Interviewer: What surface does this nanobody cover?

Designer: A patch of helices and strands on a DUF3489 domain-containing protein from Alphaproteobacteria, where hydrophobic side chains lie among arginines and lysines. Every structure and effect we discuss is a computed prediction, plausible but untested.

Interviewer: The target sequence is: MASQTPKSSNHKKSKANTAAVSKAATAKPSKLDRVVTLLRQKKGASLEELCTITGWQIHSVRGAIAGSLKKKGHVITSEKIDGIRRYRIGETE

The starting binder, numbered sequentially rather than by an antibody scheme, is: QVQLQESGGGLVQAGGSLRLSCAASERLDDEYVVGWFRQAPGREREFLAQIDLYDGSTYYAESVKDRTTISRDNAKNTVYLEMNNLNADDTGIYFCAAKPFFLGRRPEDFEYWGQGTQVTVSS

This is the structural model for those sequences.
């Protein structure tokens, strides 16, 4: 039986967890992190502004809003202001 | 303010087809998805289909996907729903609705709604 949930598994988990934490703590903000930062501002951001800050094509920005950010637990709203739709992140939902 | 108006409802024979139109009072930008729901008496609104105004991609509820087509005519600012092989269970009020692309497919995710058009399927 696999009573050996195994030393190597634990060591790999520990190394991976430590490396991931260290990398996240010391790395430059990812493009997705920059998206989150901009979306937390009071005025939020338009898709064009998000494309500019990331260098992504619009379909990638749309995918982040519809998928990636939700998977990270963010709640996204939008509102049309002066003819331009702006997206925002709320704290919780 | 965007207003949606359905047309094309009425009495349809079983085995027949429905062809509904959803006209918007002003052009919806390509950040919207337009969908169709229906509501049978005494039941909750049921999602049928949607079309993304950005790239024209479509999504259909599993229960109707084999006989349903959603399409659009950008020049007319209109979205269409066709459904074939109708039966009595298809009787109800059909609504078009619009939502931002990032929201889900529940009724509360939709921002704009038409008044609905009655479709009645007879034998």
């Amino acid at each position: 039986m696999a009573s050996q949930t195994p030393k190597s598994s634990n060591h790999k988990k520990s190394k991976a967890n430590t490396a991931a934490v260290s990398k996240a703590a010391t790395a430059k903000p990812s493009k997705l992190d920059r998206v989150v930062t901009l979306l937390r501002q009071k005025k939020g951001a338009s898709l064009e502004e998000l494309c500019t800050i990331t260098g992504w094509q619009i379909h990638s920005v749309r995918g982040a809003i519809a998928g990636s950010l939700k998977k990270k637990g963010h709640v996204i709203t939008s509102e049309k202001i002066d003819g331009i739709r702006r997206y925002r992140i709320g704290e919780t939902e | 303010q965007v207003q949606l108006q359905e047309s094309g409802g009425g009495l349809v024979q079983a085995g027949g087809s429905l062809r509904l139109s959803c006209a918007a009072s002003e052009r919806l930008d390509d950040e919207y998805v337009v969908g169709w729901f229906r509501q049978a008496p005494g039941r909750e609104r049921e999602f049928l289909a949607q079309i993304d105004l950005y790239d024209g991609s479509t999504y259909y509820a599993e229960s109707v996907k084999d006989r349903t087509t959603i399409s659009r005519d950008n020049a007319k600012n209109t979205v269409y729903l066709e459904m074939n092989n109708l039966n009595a269970d298809d009787t109800g009020i059909y609504f078009c609705a619009a939502k931002p692309f990032f929201l889900g497919r529940r009724p509360e995710d939709f921002e704009y709604w038409g008044q609905g058009t009655q479709v009645t399927v007879s034998s």

The first round changes the binder's Tyr32 to Glu in CDR1 and Phe101 to Tyr in CDR3. Tyr32 hydrogen-bonds to target Arg85; Phe101 rests against target Arg62, Ile65, Ala66 and Tyr87. Is binding preserved?

Designer: Preserved and improved, in the prediction, so both carry forward. Glu32 and binder Glu111 form salt bridges with target Arg85, while binder Glu31 loses its own. Tyr101 hydrogen-bonds to the target's Arg62 backbone. Charge pairing may help, but this round cannot separate the substitutions.

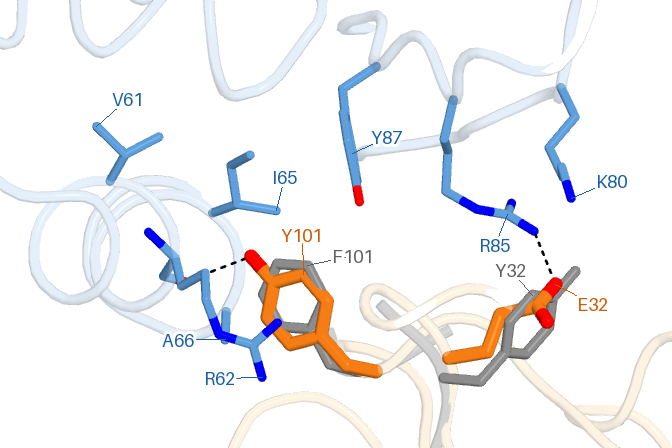
Tyr32 to Glu and Phe101 to Tyr, old side chains gray and new orange, with target residues including Arg62 and Arg85 in blue. Here and below, any dashes link polar atoms that lie close in one sampled model; a bond that most other predictions lack is treated as absent in the text.

Interviewer: Tyr54 in CDR2 touches target Ile58 and Arg62; Phe102 in CDR3 nestles among target Ile65, Ala66, Ile76, Thr77, Ser78 and Tyr87. Would Tyr54 to Met with Phe102 to Leu destabilise the complex?

Designer: Yes, likely severely. Met54 keeps its partners, but Leu102 loses target Thr77, Ser78 and a backbone hydrogen bond to Lys70. Leucine may underfill the site.

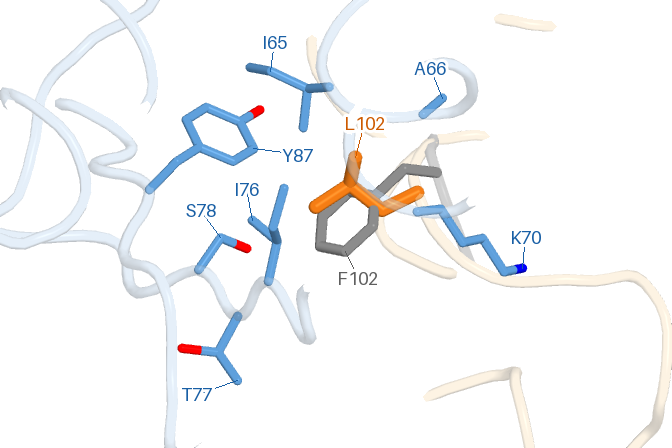
Phe102 to Leu, near target Ile65, Ile76 and Ser78.

Interviewer: Asp29 in CDR1 pairs with target Lys80 and Arg85. Is Asp29 to Tyr a help, a hindrance or neither?

Designer: A predicted hindrance. Tyr29 finds no lasting partner, though binder Asp30 gains a backbone hydrogen bond to target Arg62. Perhaps the ring offers nothing to offset the lost attraction.

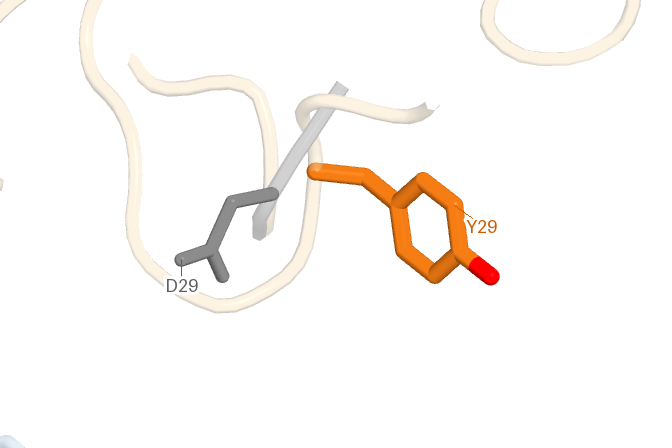
Asp29 to Tyr, with the old binder laid onto the new pose.

Interviewer: Now Pro100 to Arg, Tyr101 to Gly and Phe102 to Met. The proline leans on target Arg85, and both aromatics on target Ile65 and Tyr87. Does binding survive?

Designer: Predicted binding falls sharply, with no reliable placement of the binder. Removing both aromatics may strip away too much packing.

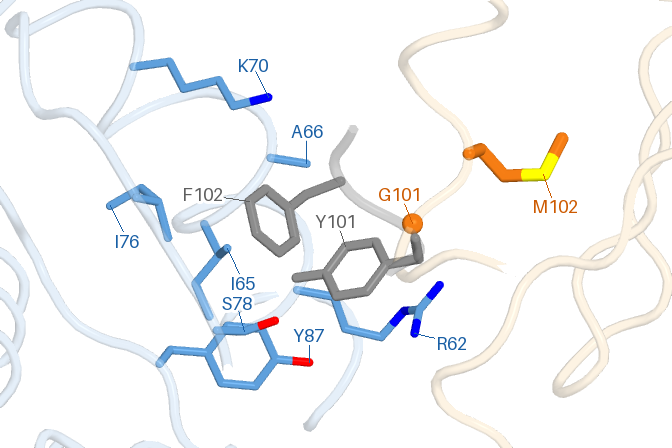
Tyr101 to Gly and Phe102 to Met, overlaid on the earlier pose near target Ile65 and Tyr87.

Interviewer: Would Asp30 to Val, Pro100 to His and Tyr101 to Asn destabilise the complex? Asp30 grazes target Arg62, which Tyr101 also contacts, and Pro100 meets target Arg85.

Designer: Yes, probably greatly. The binding arrangement becomes uncertain, so contacts cannot single out a cause.

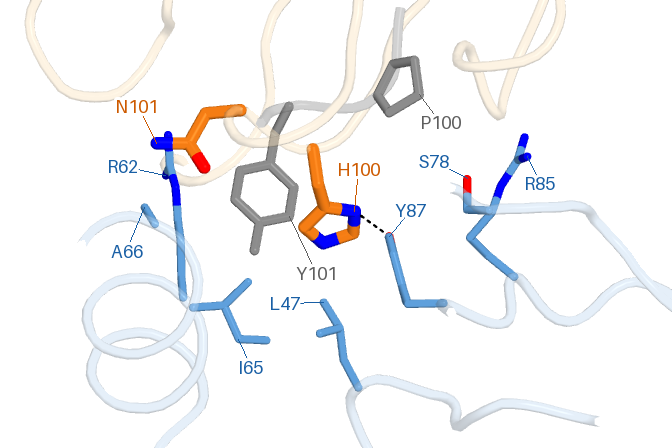
Pro100 to His and Tyr101 to Asn, near target Arg62 and Arg85.

Interviewer: Your verdict on Glu32 to Ile, Tyr101 to Arg and Glu111 to Arg? Both glutamates pair with target Arg85, and Tyr101 lies against target Arg62.

Designer: A major predicted hindrance, leaving no dependable pose. Removing acids and adding arginines plausibly repels this basic surface.

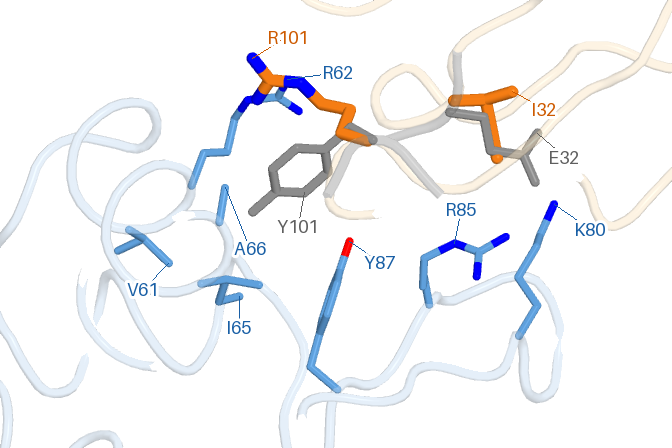
Glu32 to Ile and Tyr101 to Arg, overlaid on the earlier pose near target Arg62 and Arg85.

Interviewer: Is binding preserved with Asp29 to Gln, Tyr54 to Trp and Tyr101 to Gln? Asp29 bridges to target Lys80 and Arg85; both tyrosines touch target Arg62.

Designer: No, it's predicted to be much reduced, and the binder's position is unresolved. Losing the ring at 101 is one possible cause.

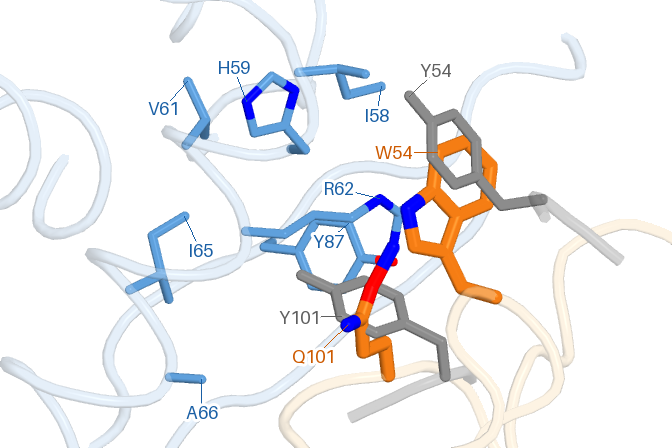
Tyr54 to Trp and Tyr101 to Gln, near target Ile58 and Arg62.

Interviewer: Glu111 in CDR3 pairs with target Arg85. Would Glu111 to Ile alone destabilise the complex?

Designer: Yes, likely by a lot. Isoleucine makes no persistent contact, suggesting that the salt bridge matters.

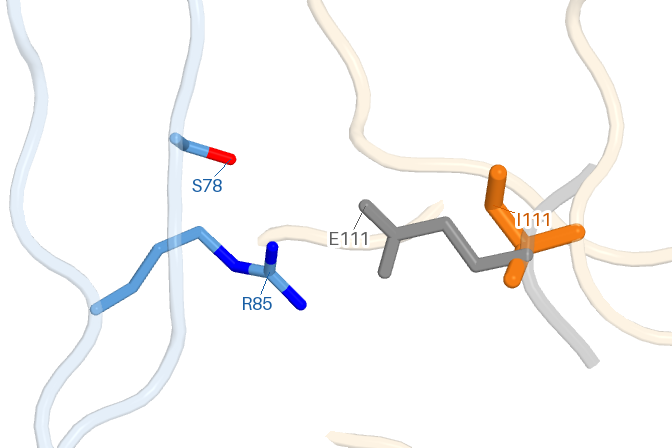
Glu111 to Ile, near target Ser78 and Arg85.

Interviewer: And Tyr101 to Arg alone, replacing the ring against target Arg62, Ile65 and Tyr87: help or hindrance?

Designer: A large hindrance in the prediction, with no trustworthy pose. A flexible, positive side chain probably suits neither the hydrophobic patch nor the neighbouring arginine.

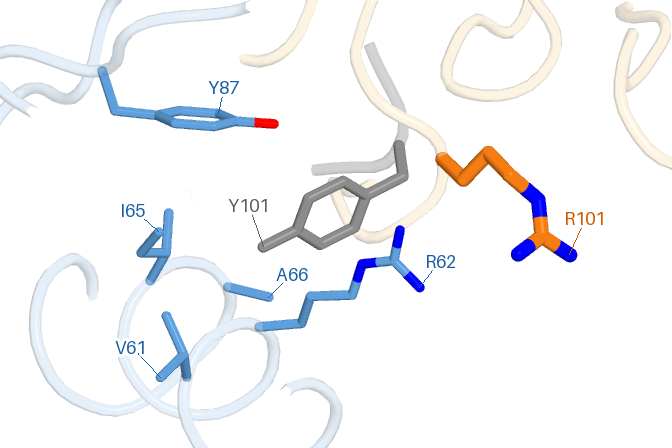
Tyr101 to Arg, near target Arg62, Ile65 and Tyr87.

Interviewer: Tyr54 to Asp and Tyr101 to Leu replace two rings touching target Arg62. Does binding hold?

Designer: No, expected binding drops steeply, and no clear arrangement emerges. Hydrophobicity alone may be insufficient at 101, though Asp54 could also be responsible.

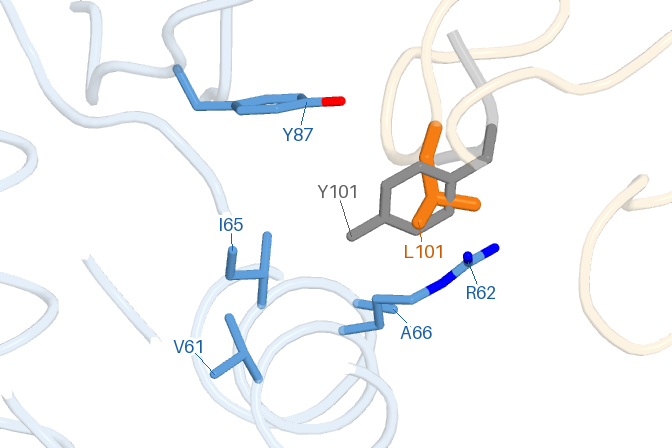
Tyr101 to Leu, near target Arg62 and Ile65.

Interviewer: Would Glu32 to Trp and Glu111 to His, both at salt bridges with target Arg85, destabilise the complex?

Designer: Yes, it's likely destabilised. Trp32 only brushes that arginine, His111 has no stable partner, and binder Glu31 loses packing against target Leu47 and Tyr87. Lost charge pairing is a reasonable explanation.

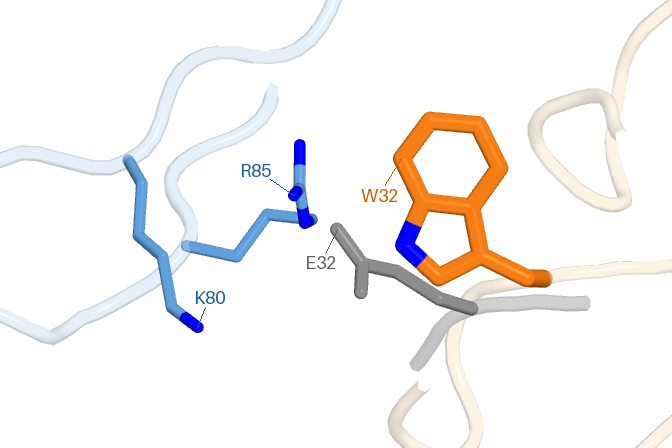
Glu32 to Trp, near target Lys80 and Arg85.

Interviewer: Tyr101 hydrogen-bonds to the target's Arg62 backbone. What's your verdict on returning Tyr101 to Phe?

Designer: A predicted help, giving the best design so far. The hydrogen bond goes and contact with target Ala66 returns, so this spot seems to prefer a nonpolar ring. Only Glu32 now differs from the start, which isolates its benefit.

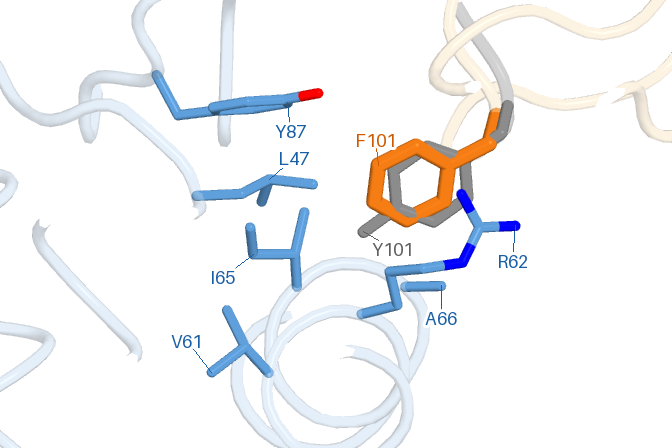
Tyr101 to Phe, near target Arg62, Ile65 and Ala66.

Interviewer: Is binding preserved with Asp30 to Tyr, Pro100 to Gly and Phe102 to Gly? Asp30 skims target Arg62, Pro100 meets target Arg85, and Phe102 lies between the target's helix and strands.

Designer: No, it's predicted to be far weaker. Tyr30 reaches target Ile58, but Gly100 hardly meets the target and Gly102 offers only a backbone hydrogen bond to target Lys70. Lost packing and a looser loop may both contribute.

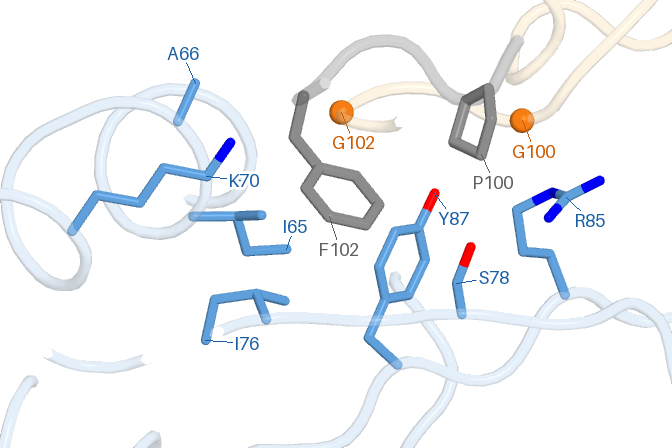
Pro100 to Gly and Phe102 to Gly, near target Ile76 and Arg85.

Interviewer: Would Pro100 to Val, Phe101 to Leu and Tyr112 to His destabilise the complex? Their target contacts include Arg85, Ile65 and, faintly, Lys80, respectively.

Designer: Yes, likely severely, leaving the pose uncertain. That fits a need for an aromatic at 101 without proving it.

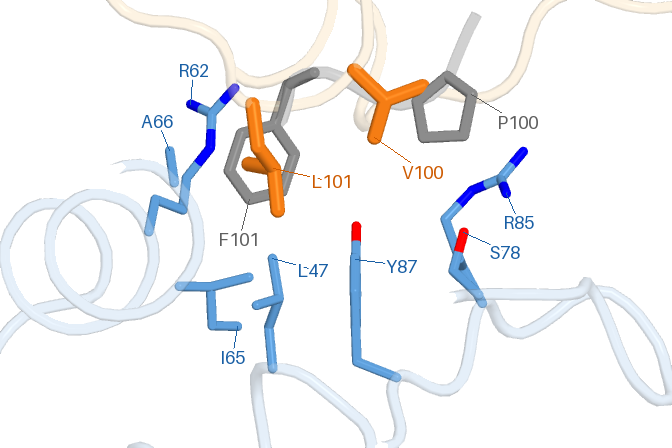
Pro100 to Val and Phe101 to Leu, near target Ile65 and Arg85.

Interviewer: Both phenylalanines contact target Ile65, Ala66 and Tyr87. How do you judge Phe101 to Trp with Phe102 to Asp?

Designer: A predicted hindrance. Trp101 keeps most of the packing and hydrogen-bonds to target Tyr87, but Asp102 touches only target Ile65. A small, charged group probably suits that largely hydrophobic site poorly.

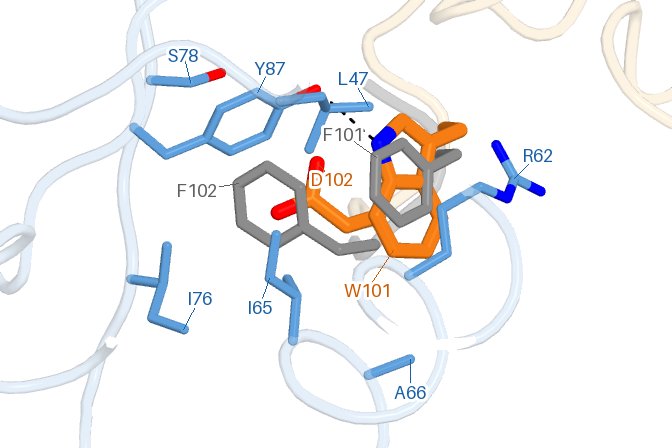
Phe101 to Trp and Phe102 to Asp, near target Ile65 and Tyr87.

Interviewer: Pro100 rests on target Arg85. Does Pro100 to Gln preserve binding?

Designer: No, predicted binding is reduced. Gln100 hydrogen-bonds to that arginine and binder Asp29 pairs with it, but binder Glu32 and Glu111 lose their bridges. Proline may support the geometry those glutamates need.

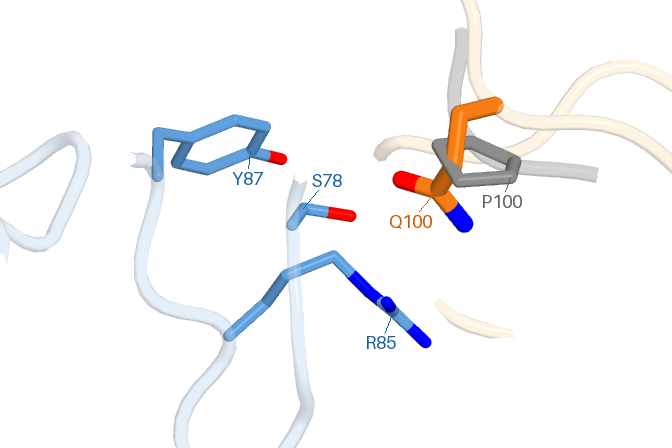
Pro100 to Gln, near target Arg85 and Tyr87.

Interviewer: Asp29 pairs with target Lys80, and Phe102 lies along target Ile76, Thr77 and Ser78. Would Asp29 to Trp with Phe102 to Tyr destabilise the complex?

Designer: No, stability likely stays about the same, and neither is kept. Trp29 leans on target Lys80, while Tyr102 retains the packing and adds hydrogen bonds to target Ser78 and Lys70. Both may be neutral, or their effects may cancel.

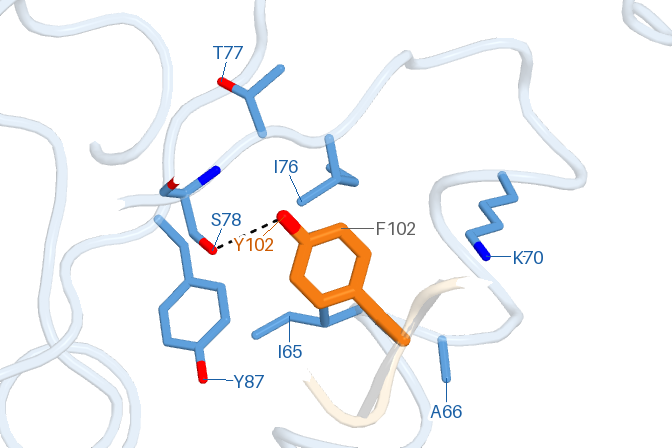
Phe102 to Tyr, near target Lys70, Ile76 and Ser78.

Interviewer: Your verdict on Asp29 to Lys, Tyr54 to His and Pro100 to Gln? Their target partners include Lys80, Ile58 and Arg85, respectively.

Designer: A large predicted hindrance, with no convincing placement. Gln100 is already unfavorable alone, and Lys29 may add repulsion.

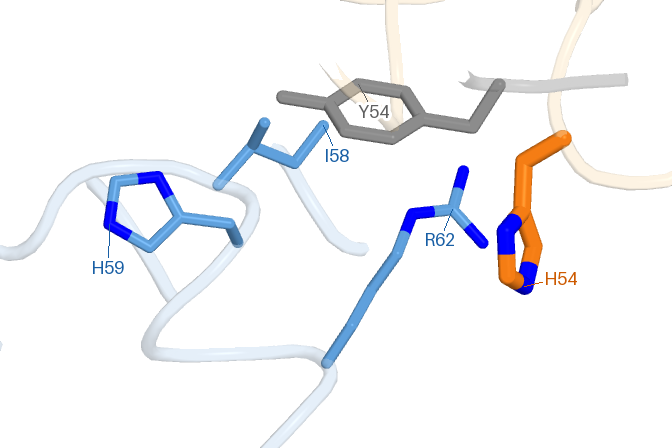
Tyr54 to His, near target Ile58, His59 and Arg62.

Interviewer: Is binding preserved with Asp29 to Ser, Val33 to Ala and Arg105 to Pro? Asp29 pairs with target Lys80; Val33 in CDR1 and Arg105 in CDR3 have no regular target partner.

Designer: Preserved and improved, by prediction, so all three are kept. Ser29 only grazes target Lys80, the other two still lack partners, and binder Phe101 loses target Ala66. The contacts don't explain the gain.

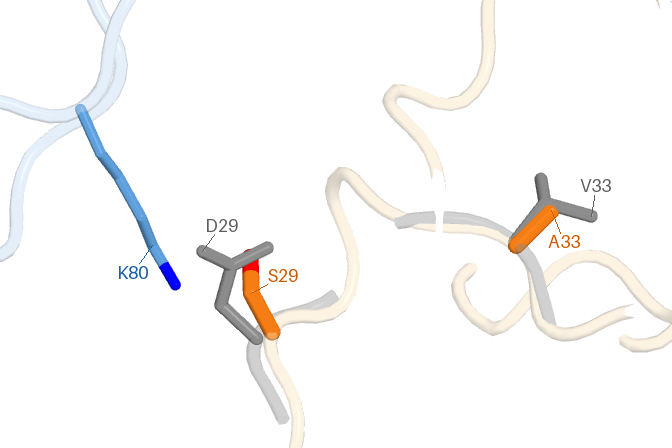
Asp29 to Ser and Val33 to Ala, with target Lys80.

Interviewer: Which design is best overall?

Designer: The one carrying Ser29, Glu32, Ala33 and Pro105, predicted to bind far better than the start, with a confidently modelled interface: QVQLQESGGGLVQAGGSLRLSCAASERLSDEEAVGWFRQAPGREREFLAQIDLYDGSTYYAESVKDRTTISRDNAKNTVYLEMNNLNADDTGIYFCAAKPFFLGPRPEDFEYWGQGTQVTVSS

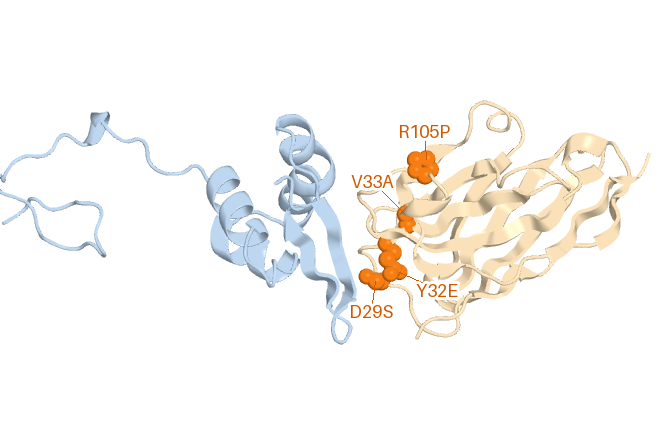
The final complex, target pale blue and binder pale orange, with side chains that differ from the start as orange spheres.

Interviewer: So what does this target want from a binder?

Designer: The predictions favor aromatics at binder positions 101 and 102, covering target Ile65 and Tyr87: phenylalanine at 101, and phenylalanine or possibly tyrosine at 102. They favor binder Glu32 and Glu111 pairing with target Arg85, with binder Pro100 alongside. Binder Glu31, Asp52 and Tyr54 also make contacts, though no substitution isolates their value, and the acid at 29 appears dispensable in some combinations. The predictions argue against nonaromatic residues at 101 or 102, replacing Pro100, and trading those glutamates for hydrophobic or positive side chains.